Interviewer: The target is a Fido domain-containing protein from Deinococci: MTFFWKVAALGYLIIQNHGFSDANKRTALLAMETTLQWNGQYPKWSQETKTLTMKLVGAGHLSLEGLRFALLAACGYNVDQYDDLKEL

The starting nanobody, numbered sequentially along its chain, is: QVQLQESGGGLVQAGGSLRLSCAASGTTSGISFTGWYRQAPGKERELVAGILKRGSTEYADSVKSRFTISRDNAKNTVYLQMNSLKPEDTAVYYCAALWFGRGADTYWGQGTQVTVSS

The two are predicted to dock like this:
Amino acid sequence: MTFFWKVAALGYLIIQNHGFSDANKRTALLAMETTLQWNGQYPKWSQETKTLTMKLVGAGHLSLEGLRFALLAACGYNVDQYDDLKEL
Amino acid sequence: QVQLQESGGGLVQAGGSLRLSCAASGTTSGISFTGWYRQAPGKERELVAGILKRGSTEYADSVKSRFTISRDNAKNTVYLQMNSLKPEDTAVYYCAALWFGRGADTYWGQGTQVTVSS
Repeated sequence: MTFFWKVAALGYLIIQNHGFSDANKRTALLAMETTLQWNGQYPKWSQETKTLTMKLVGAGHLSLEGLRFALLAACGYNVDQYDDLKEL
Repeated sequence: QVQLQESGGGLVQAGGSLRLSCAASGTTSGISFTGWYRQAPGKERELVAGILKRGSTEYADSVKSRFTISRDNAKNTVYLQMNSLKPEDTAVYYCAALWFGRGADTYWGQGTQVTVSS
């Protein structure tokens, strides 16, 4: 399982196991962003974009794959051309 | 980057219908979610309806049986068909897109006024 899949799975599981709330959203985002930063990845996305993304995850509208693409995009990878991105 | 332009707002009598359009331009392949939001005076902006890139839809409870969101991929346009309009639906309606490309961003249109008279 690649690094971005593991980070996305971490945030996804927090939301799926505890439901969407401000506290669970903050916990999932903190866990994902801290893990990214400790591994040299520095996501740049607005609070508005984070909130909408996690709301869609909690509502079941954004998949684990979709959350992985969000994290890749926030970290500066071009997901429009994503096909076979290597693990970082 | 993406630009969104709303159209189709106006004045309508209660019980009437309107169709809003949100035309997207720019790097639209990165749009993962498009939503219609509304904001009435003195109230917070709220999600009315949304459509995912893969086609799943979501509706606020207050509009679920009356509004329909749809998408024409050839025109890069998302529609909100609003039927059985009520005065409570009076608001500025905004189109928003969640975009994953080089960056993760949210883009907004300028808004279109919908006014439902008694």

Designer: All structures and binding effects here are computed predictions, not measurements.

Interviewer: What does R102T do in the binder's CDR3, where the arginine grazes target Y77 and N78?

Designer: The modelled interaction holds about level, so the starting design remains the incumbent. Threonine just brushes target A73, and binder G103 loses its backbone hydrogen bond to that residue. Neither that bond nor the arginine seems essential.

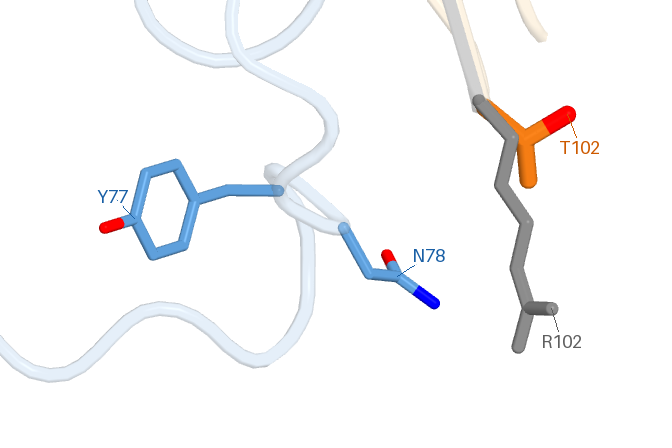
R102T near target Y77 and N78, with the old side chain gray, the new one orange and target residues blue. Throughout, dashed lines are the polar contacts of just the one model drawn; the text goes by what most predictions agree on, which may be fewer bonds.

Interviewer: Binder L98, also in CDR3, packs against target L52. What about L98V?

Designer: The modelled interaction gets far weaker, and the variant has no reliable placement. Valine is hydrophobic too, but shorter and branched near the backbone, so it may lack leucine's reach and fit.

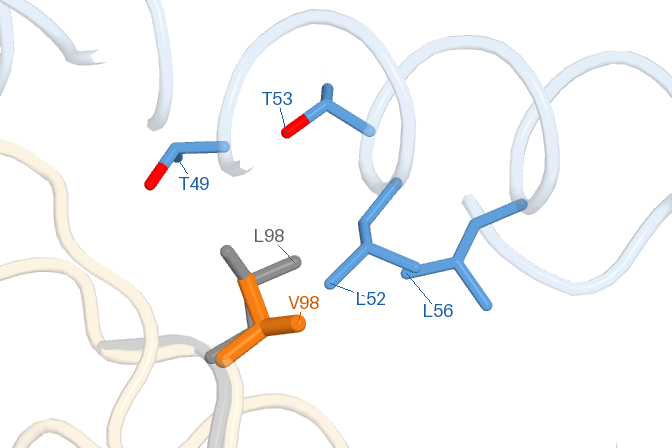
L98V with target T49, L52, T53 and L56.

Interviewer: And R102Q, replacing that same arginine beside target Y77 and N78?

Designer: The prediction is essentially unchanged. Glutamine skims target G76 and Y77. Like threonine, it suggests that this peripheral position needs no positive charge.

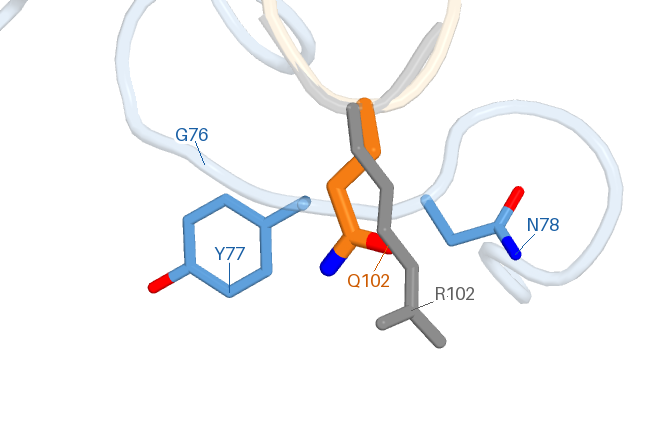
R102Q with target G76, Y77 and N78.

Interviewer: Take F33W, G103V and T106I together. In CDR1, F33 rests on target L52 and L56. In CDR3, G103 bonds to the backbone of target A73, while T106 packs on target E48 and hydrogen-bonds to T49.

Designer: They make the modelled interaction weaker. W33 keeps the same leucine partners, but V103 loses the backbone bond. I106 adds packing on target L52 and keeps its backbone bond to T49, while giving up the side-chain bond. Binder F100 also reaches target F69. Losing the threonine hydroxyl could matter, though no mutation is isolated.

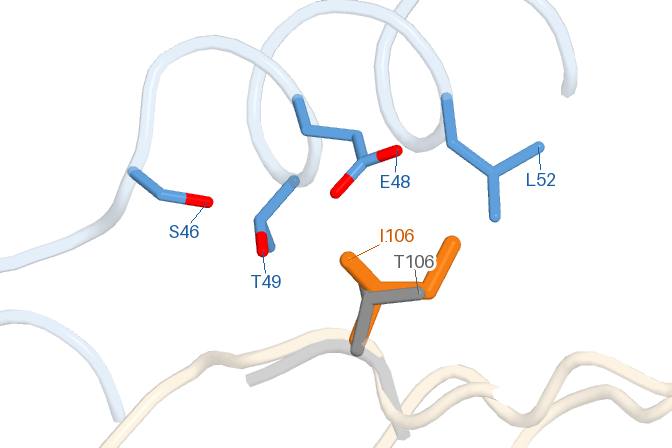
T106I with target S46, E48, T49 and L52.

Interviewer: How about R54P, F100P and G101A? R54 in CDR2 forms a salt bridge with target E65. In CDR3, F100 packs on target L62 and A70, and G101 lies lightly against A73 and Y77 through V79.

Designer: The modelled interaction becomes much weaker, with no dependable pose. Removing the aromatic ring or constraining the loops with prolines might explain it, but the effects can't be separated.

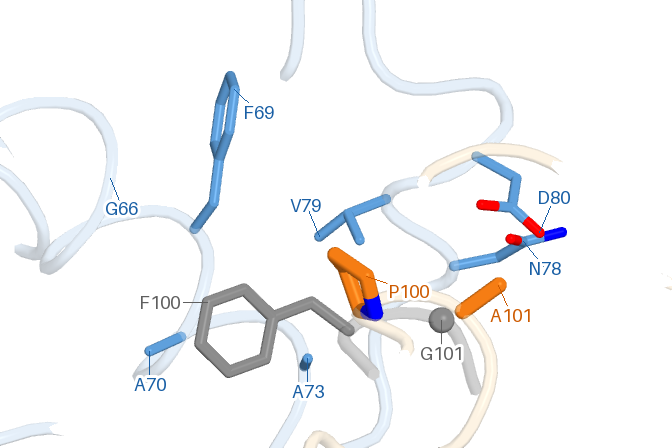
F100P and G101A laid onto the earlier design's pose, with target G66, F69, A70, A73, N78, V79 and D80.

Interviewer: E58 in the binder's CDR2 hydrogen-bonds to target H61 and packs against it. What happens with E58L?

Designer: The modelled interaction gets stronger, and this variant becomes the incumbent. Leucine keeps the packing on H61 without the hydrogen bond. A nonpolar side chain may suit the histidine ring better than a carboxylate, which is costly to pull out of water.

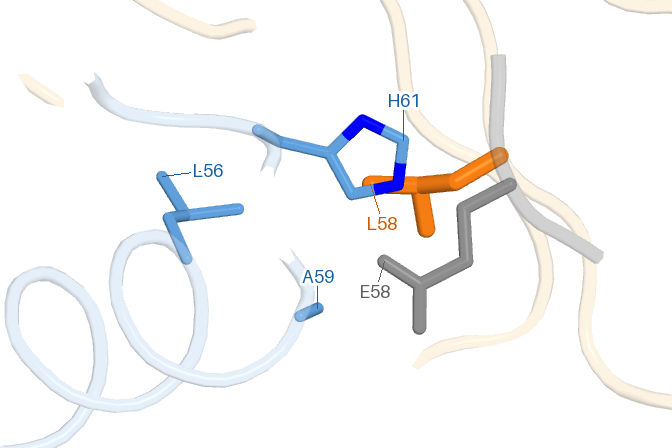
E58L with target L56, A59 and H61.

Interviewer: The binder's own L52, in CDR2, also leans on target H61. What does L52K give?

Designer: A weaker modelled interaction. Lysine still packs on H61 and adds a hydrogen bond to its backbone, but binder T106 loses its packing on target E48. The new bond may not repay the cost of partly burying a charge.

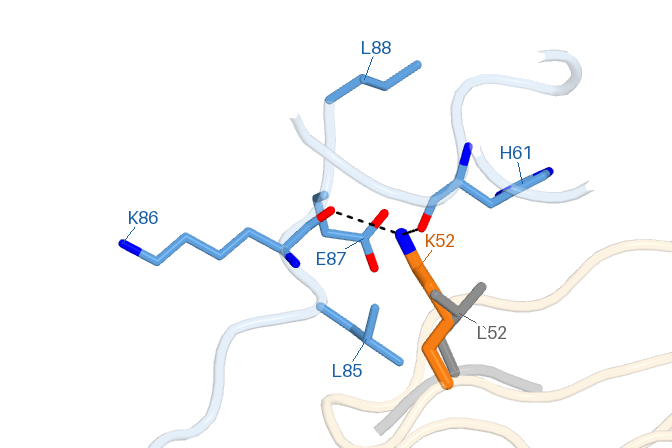
Binder L52K with target H61, L85, K86, E87 and L88.

Interviewer: Consider R102F, D105F and T106Y in CDR3. R102 skims target A73 and G76 through N78, D105 grazes T49, and T106 has its packing on E48 and bonds to T49.

Designer: The modelled interaction is far weaker, and no convincing pose emerges. The aromatic rings may crowd the loop, and T106's small hydroxyl-bearing side chain is again gone. I can't pin it on one mutation.

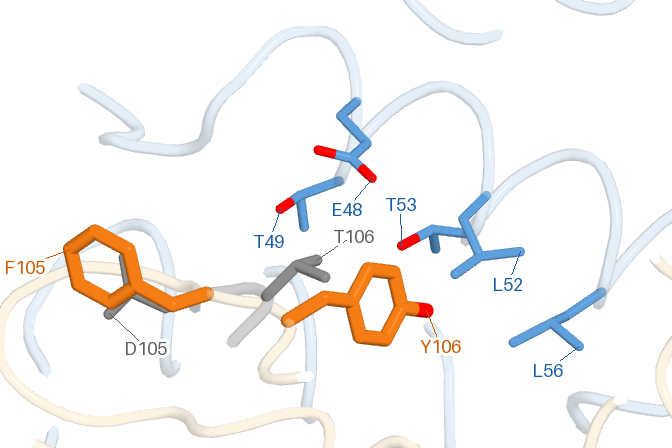
T106Y and D105F with target E48, T49, L52, T53 and L56.

Interviewer: In the incumbent, binder R54 now hydrogen-bonds to the backbone of target E87 and packs on E87 and L88. What about R54D?

Designer: It leaves the modelled interaction about the same, so it isn't kept. Aspartate has no lasting contact with the target. Since even reversing the charge matters little, the arginine's contacts with the target's tail probably contribute little.

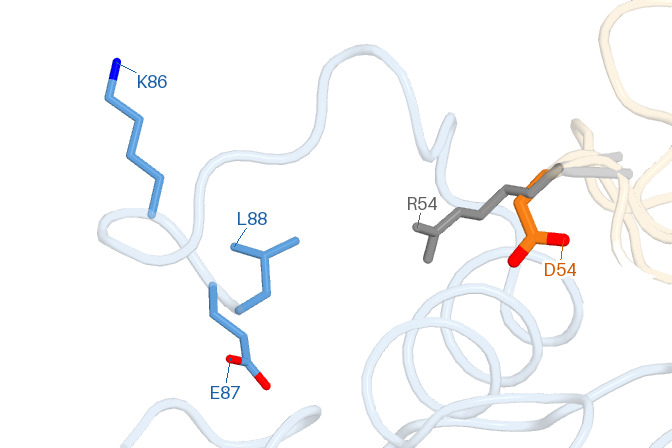
R54D with target K86, E87 and L88.

Interviewer: And if binder L52, against target H61, takes the mutation L52W?

Designer: There is no clear change in the modelled interaction, and the incumbent stays. Tryptophan packs on target L56, L62 and L88 instead. Binder Y37 and T106 pick up target L52 as F33 lets go of it, and F100 replaces A104 on target A73. The gains and losses seem to cancel.

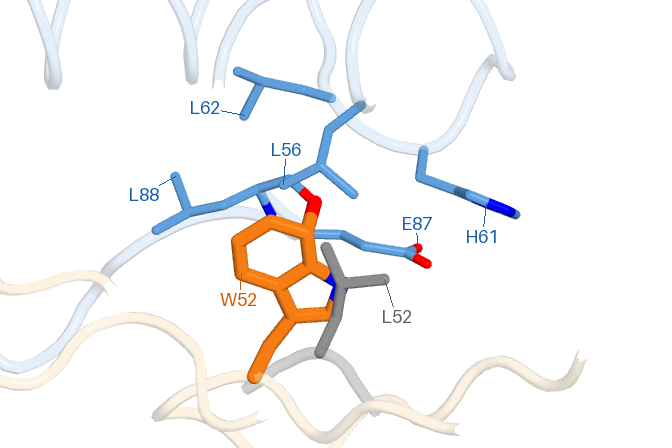
Binder L52W with target L56, H61, L62, E87 and L88.

Interviewer: What comes of S29T, L98N and G103T? S29 in CDR1 brushes target D80, L98 sits on target L52, and G103 has its backbone bond to target A73.

Designer: The modelled interaction gets much weaker, without a trustworthy pose. Polar asparagine against a leucine is a plausible cause, given the sensitivity to L98V, though the other mutations may contribute.

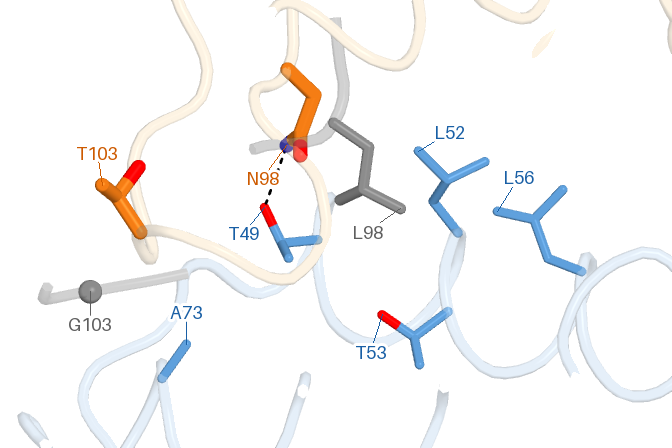
L98N and G103T with target T49, L52, T53, L56 and A73.

Interviewer: Now S56N, L98I and G101R. Binder S56 in CDR2 grazes target H61, L98 packs on target L52, and G101 skims target A73 and Y77 through V79.

Designer: Together they leave the modelled interaction far weaker, and the pose shifts. N56 packs on H61. R101 forms a salt bridge with target D80, packs on V79 and bonds to the backbones of V79, D80 and Y82. But I98 only brushes target T49 and L52, binder F33 leaves target L56, and A104 leaves target A73 and A74. New packing on target K55 and L56 notwithstanding, the variant seems to trade its hydrophobic seating for less useful polar contacts.

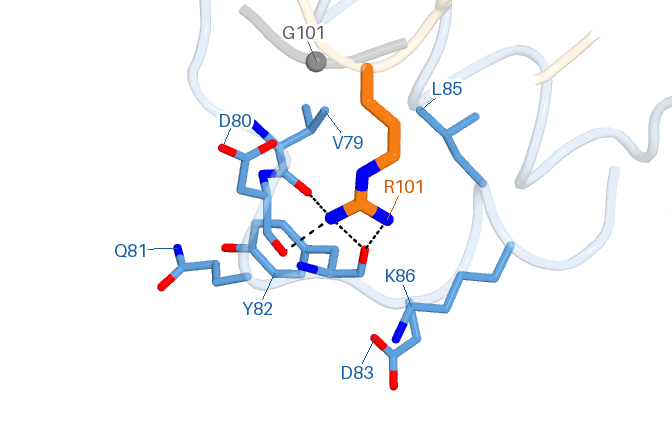
G101R with target V79, D80, Q81, Y82, D83, L85 and K86.

Interviewer: What does L52A do to that binder leucine resting on target H61?

Designer: The modelled interaction gets stronger, making this the incumbent, with L58 retained. Alanine hardly touches H61, but binder S56 now hydrogen-bonds to it, framework L47 packs on target K55, and F100 packs on target L62. A small side chain may let its neighbours settle in. Size alone isn't the explanation, since tryptophan was tolerated.

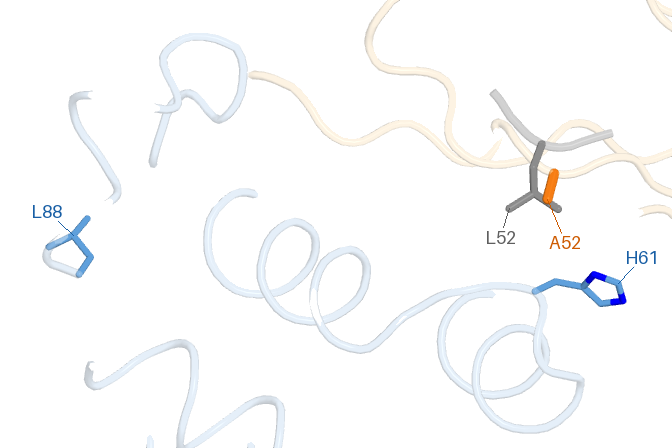
Binder L52A with target H61 and L88.

Interviewer: A104 in the binder's CDR3 nestles against target W45, A73 and A74. How does A104L fare?

Designer: The modelled interaction turns far weaker, with no reliable pose. The space probably fits a methyl group closely and cannot take leucine without disturbing the loop.

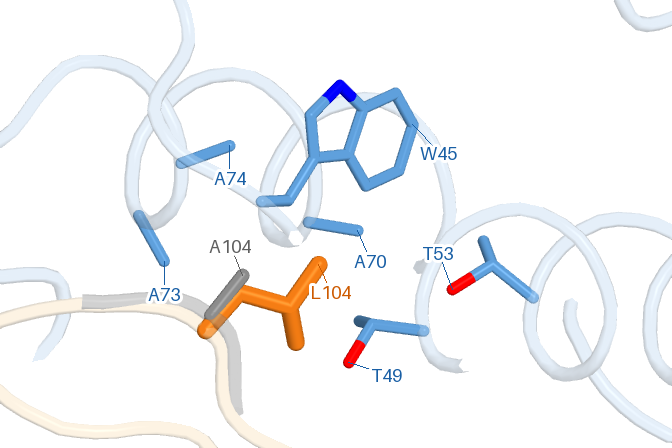
A104L with target W45, T49, T53, A70, A73 and A74.

Interviewer: What about G30S and S32I in CDR1, with R54V in CDR2? G30 and, by now, R54 have no steady partner, while S32 brushes target L62.

Designer: The modelled interaction grows stronger, and all three mutations enter the incumbent. S30 hydrogen-bonds to target D80, I32 lightly touches target L56 and L62, and V54 has no lasting contact. A hydroxyl suits the aspartate and isoleucine suits the leucines, but the credit belongs to the set.

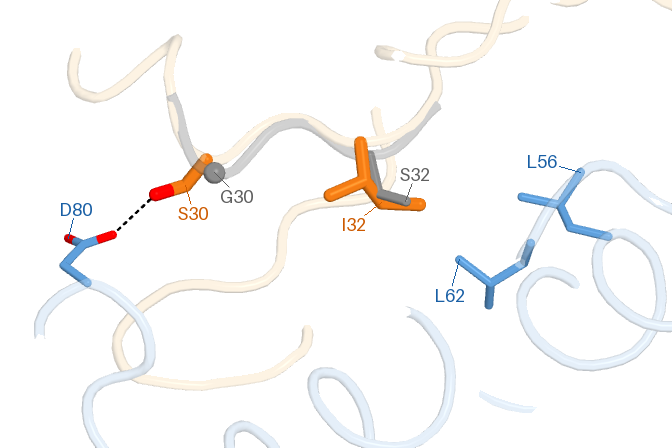
G30S and S32I with target L56, L62 and D80.

Interviewer: Take F33H, T57S and L58I. Binder F33 packs on target L52 and L56, while in CDR2 T57 grazes target H61 and L58 packs against it.

Designer: The modelled interaction gets weaker. H33 keeps target L56 and gains packing and a hydrogen bond with H61, but leaves target L52. S57 and I58 contact H61 much as before. Binder S56 loses its bond to H61, and L47 and T106 lose their packing on target K55 and E48. A more polar ring may cover the leucines less well, although that mutation isn't isolated.

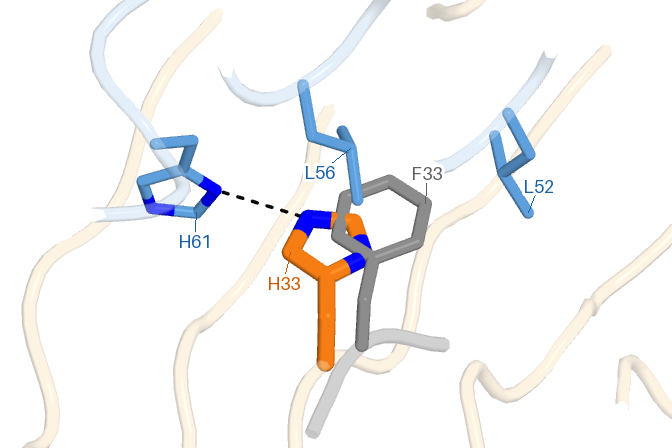
F33H with target L52, L56 and H61.

Interviewer: Binder F100 now lies against target L62, F69 and A70. What is the effect of F100S?

Designer: A much weaker modelled interaction, with no dependable placement. Serine is small and polar, so it probably leaves that hydrophobic patch unfilled. This single mutation points to the phenylalanine as an anchor.

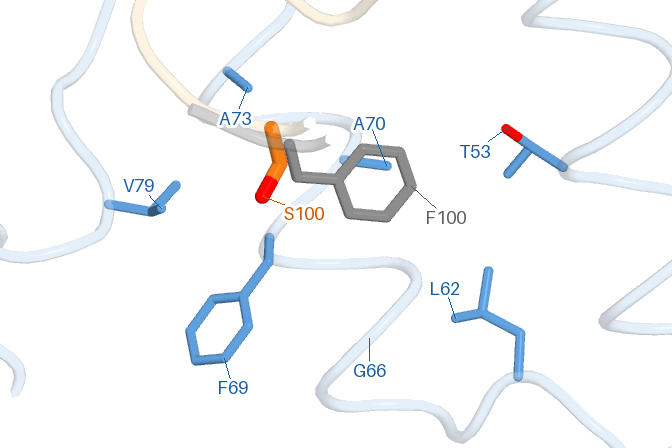
F100S with target T53, L62, G66, F69, A70, A73 and V79.

Interviewer: And A104F, replacing the alanine against target W45, A73 and A74?

Designer: The modelled interaction gets far weaker. The ring keeps those partners and adds target T49, T53 and A70. Yet binder S30 loses its bond to target D80, F100 loses target L62, and T106 loses its packing on target E48. The extra bulk seems to wedge other parts of the interface apart.

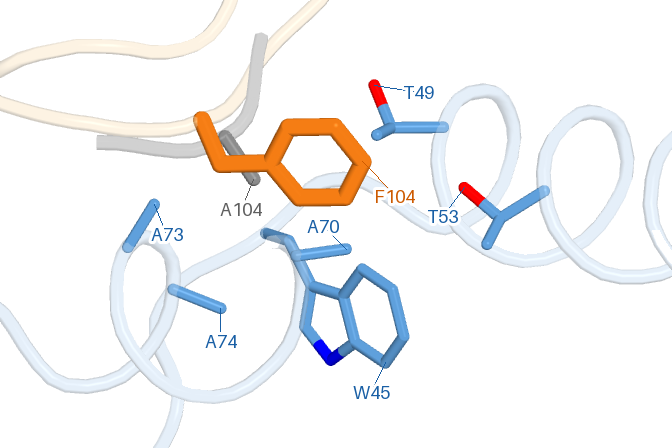
A104F with target W45, T49, T53, A70, A73 and A74.

Interviewer: What does A104K do at that same spot by target W45, A73 and A74?

Designer: Here too the modelled interaction is much weaker, and no credible pose appears. Lysine brings length and charge to a tight nonpolar site. Excess size is the likely problem it shares with leucine and phenylalanine.

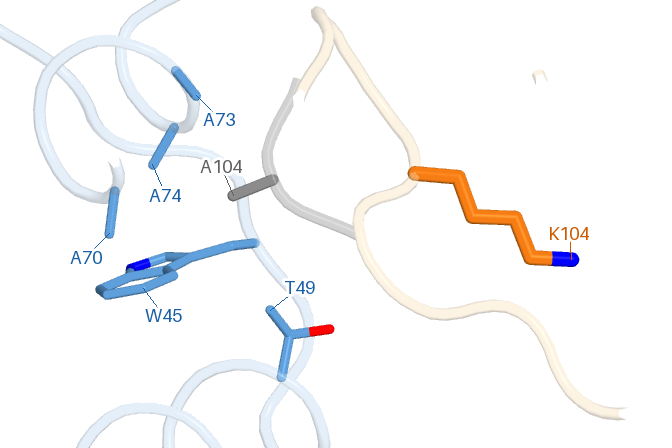
A104K laid onto the earlier design's pose, with target W45, T49, A70, A73 and A74.

Interviewer: Which design comes out best overall?

Designer: The one carrying G30S, S32I, L52A, R54V and E58L. Its modelled interaction is far stronger than the starting design's, and its interface is predicted with confidence: QVQLQESGGGLVQAGGSLRLSCAASGTTSSIIFTGWYRQAPGKERELVAGIAKVGSTLYADSVKSRFTISRDNAKNTVYLQMNSLKPEDTAVYYCAALWFGRGADTYWGQGTQVTVSS

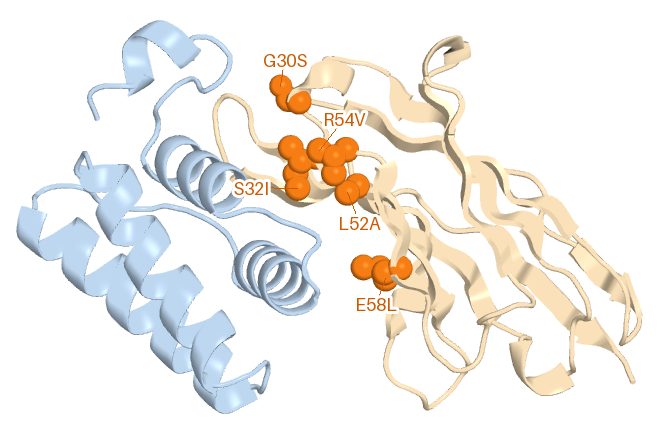
The whole final complex, with the target pale blue, the binder pale orange and side chains that differ from the start as orange spheres.

Interviewer: So what does this target want from a binder?

Designer: The predictions favor closely fitted hydrophobic side chains on its helices. That means leucine at binder 98 against target L52, phenylalanine at 100 against target L62, F69 and A70, and alanine at 104 against target W45, A73 and A74. Binder F33 covers target L52 and L56, while T106 and framework W108 supply hydrogen bonds to target T49 and E48, though those binder positions are never changed alone.

Around target H61, the predictions favor leucine at binder 58 and alanine at 52, with S56 providing a hydrogen bond. Serine at 30, facing target D80, is favored as part of a set with I32 and V54. Binder positions 54 and 102 tolerate some variety.

They argue against enlarging binder 104, shortening 98, making 100 small and polar, or placing lysine at 52. Added contacts are not expected to help when they displace the existing hydrophobic fit.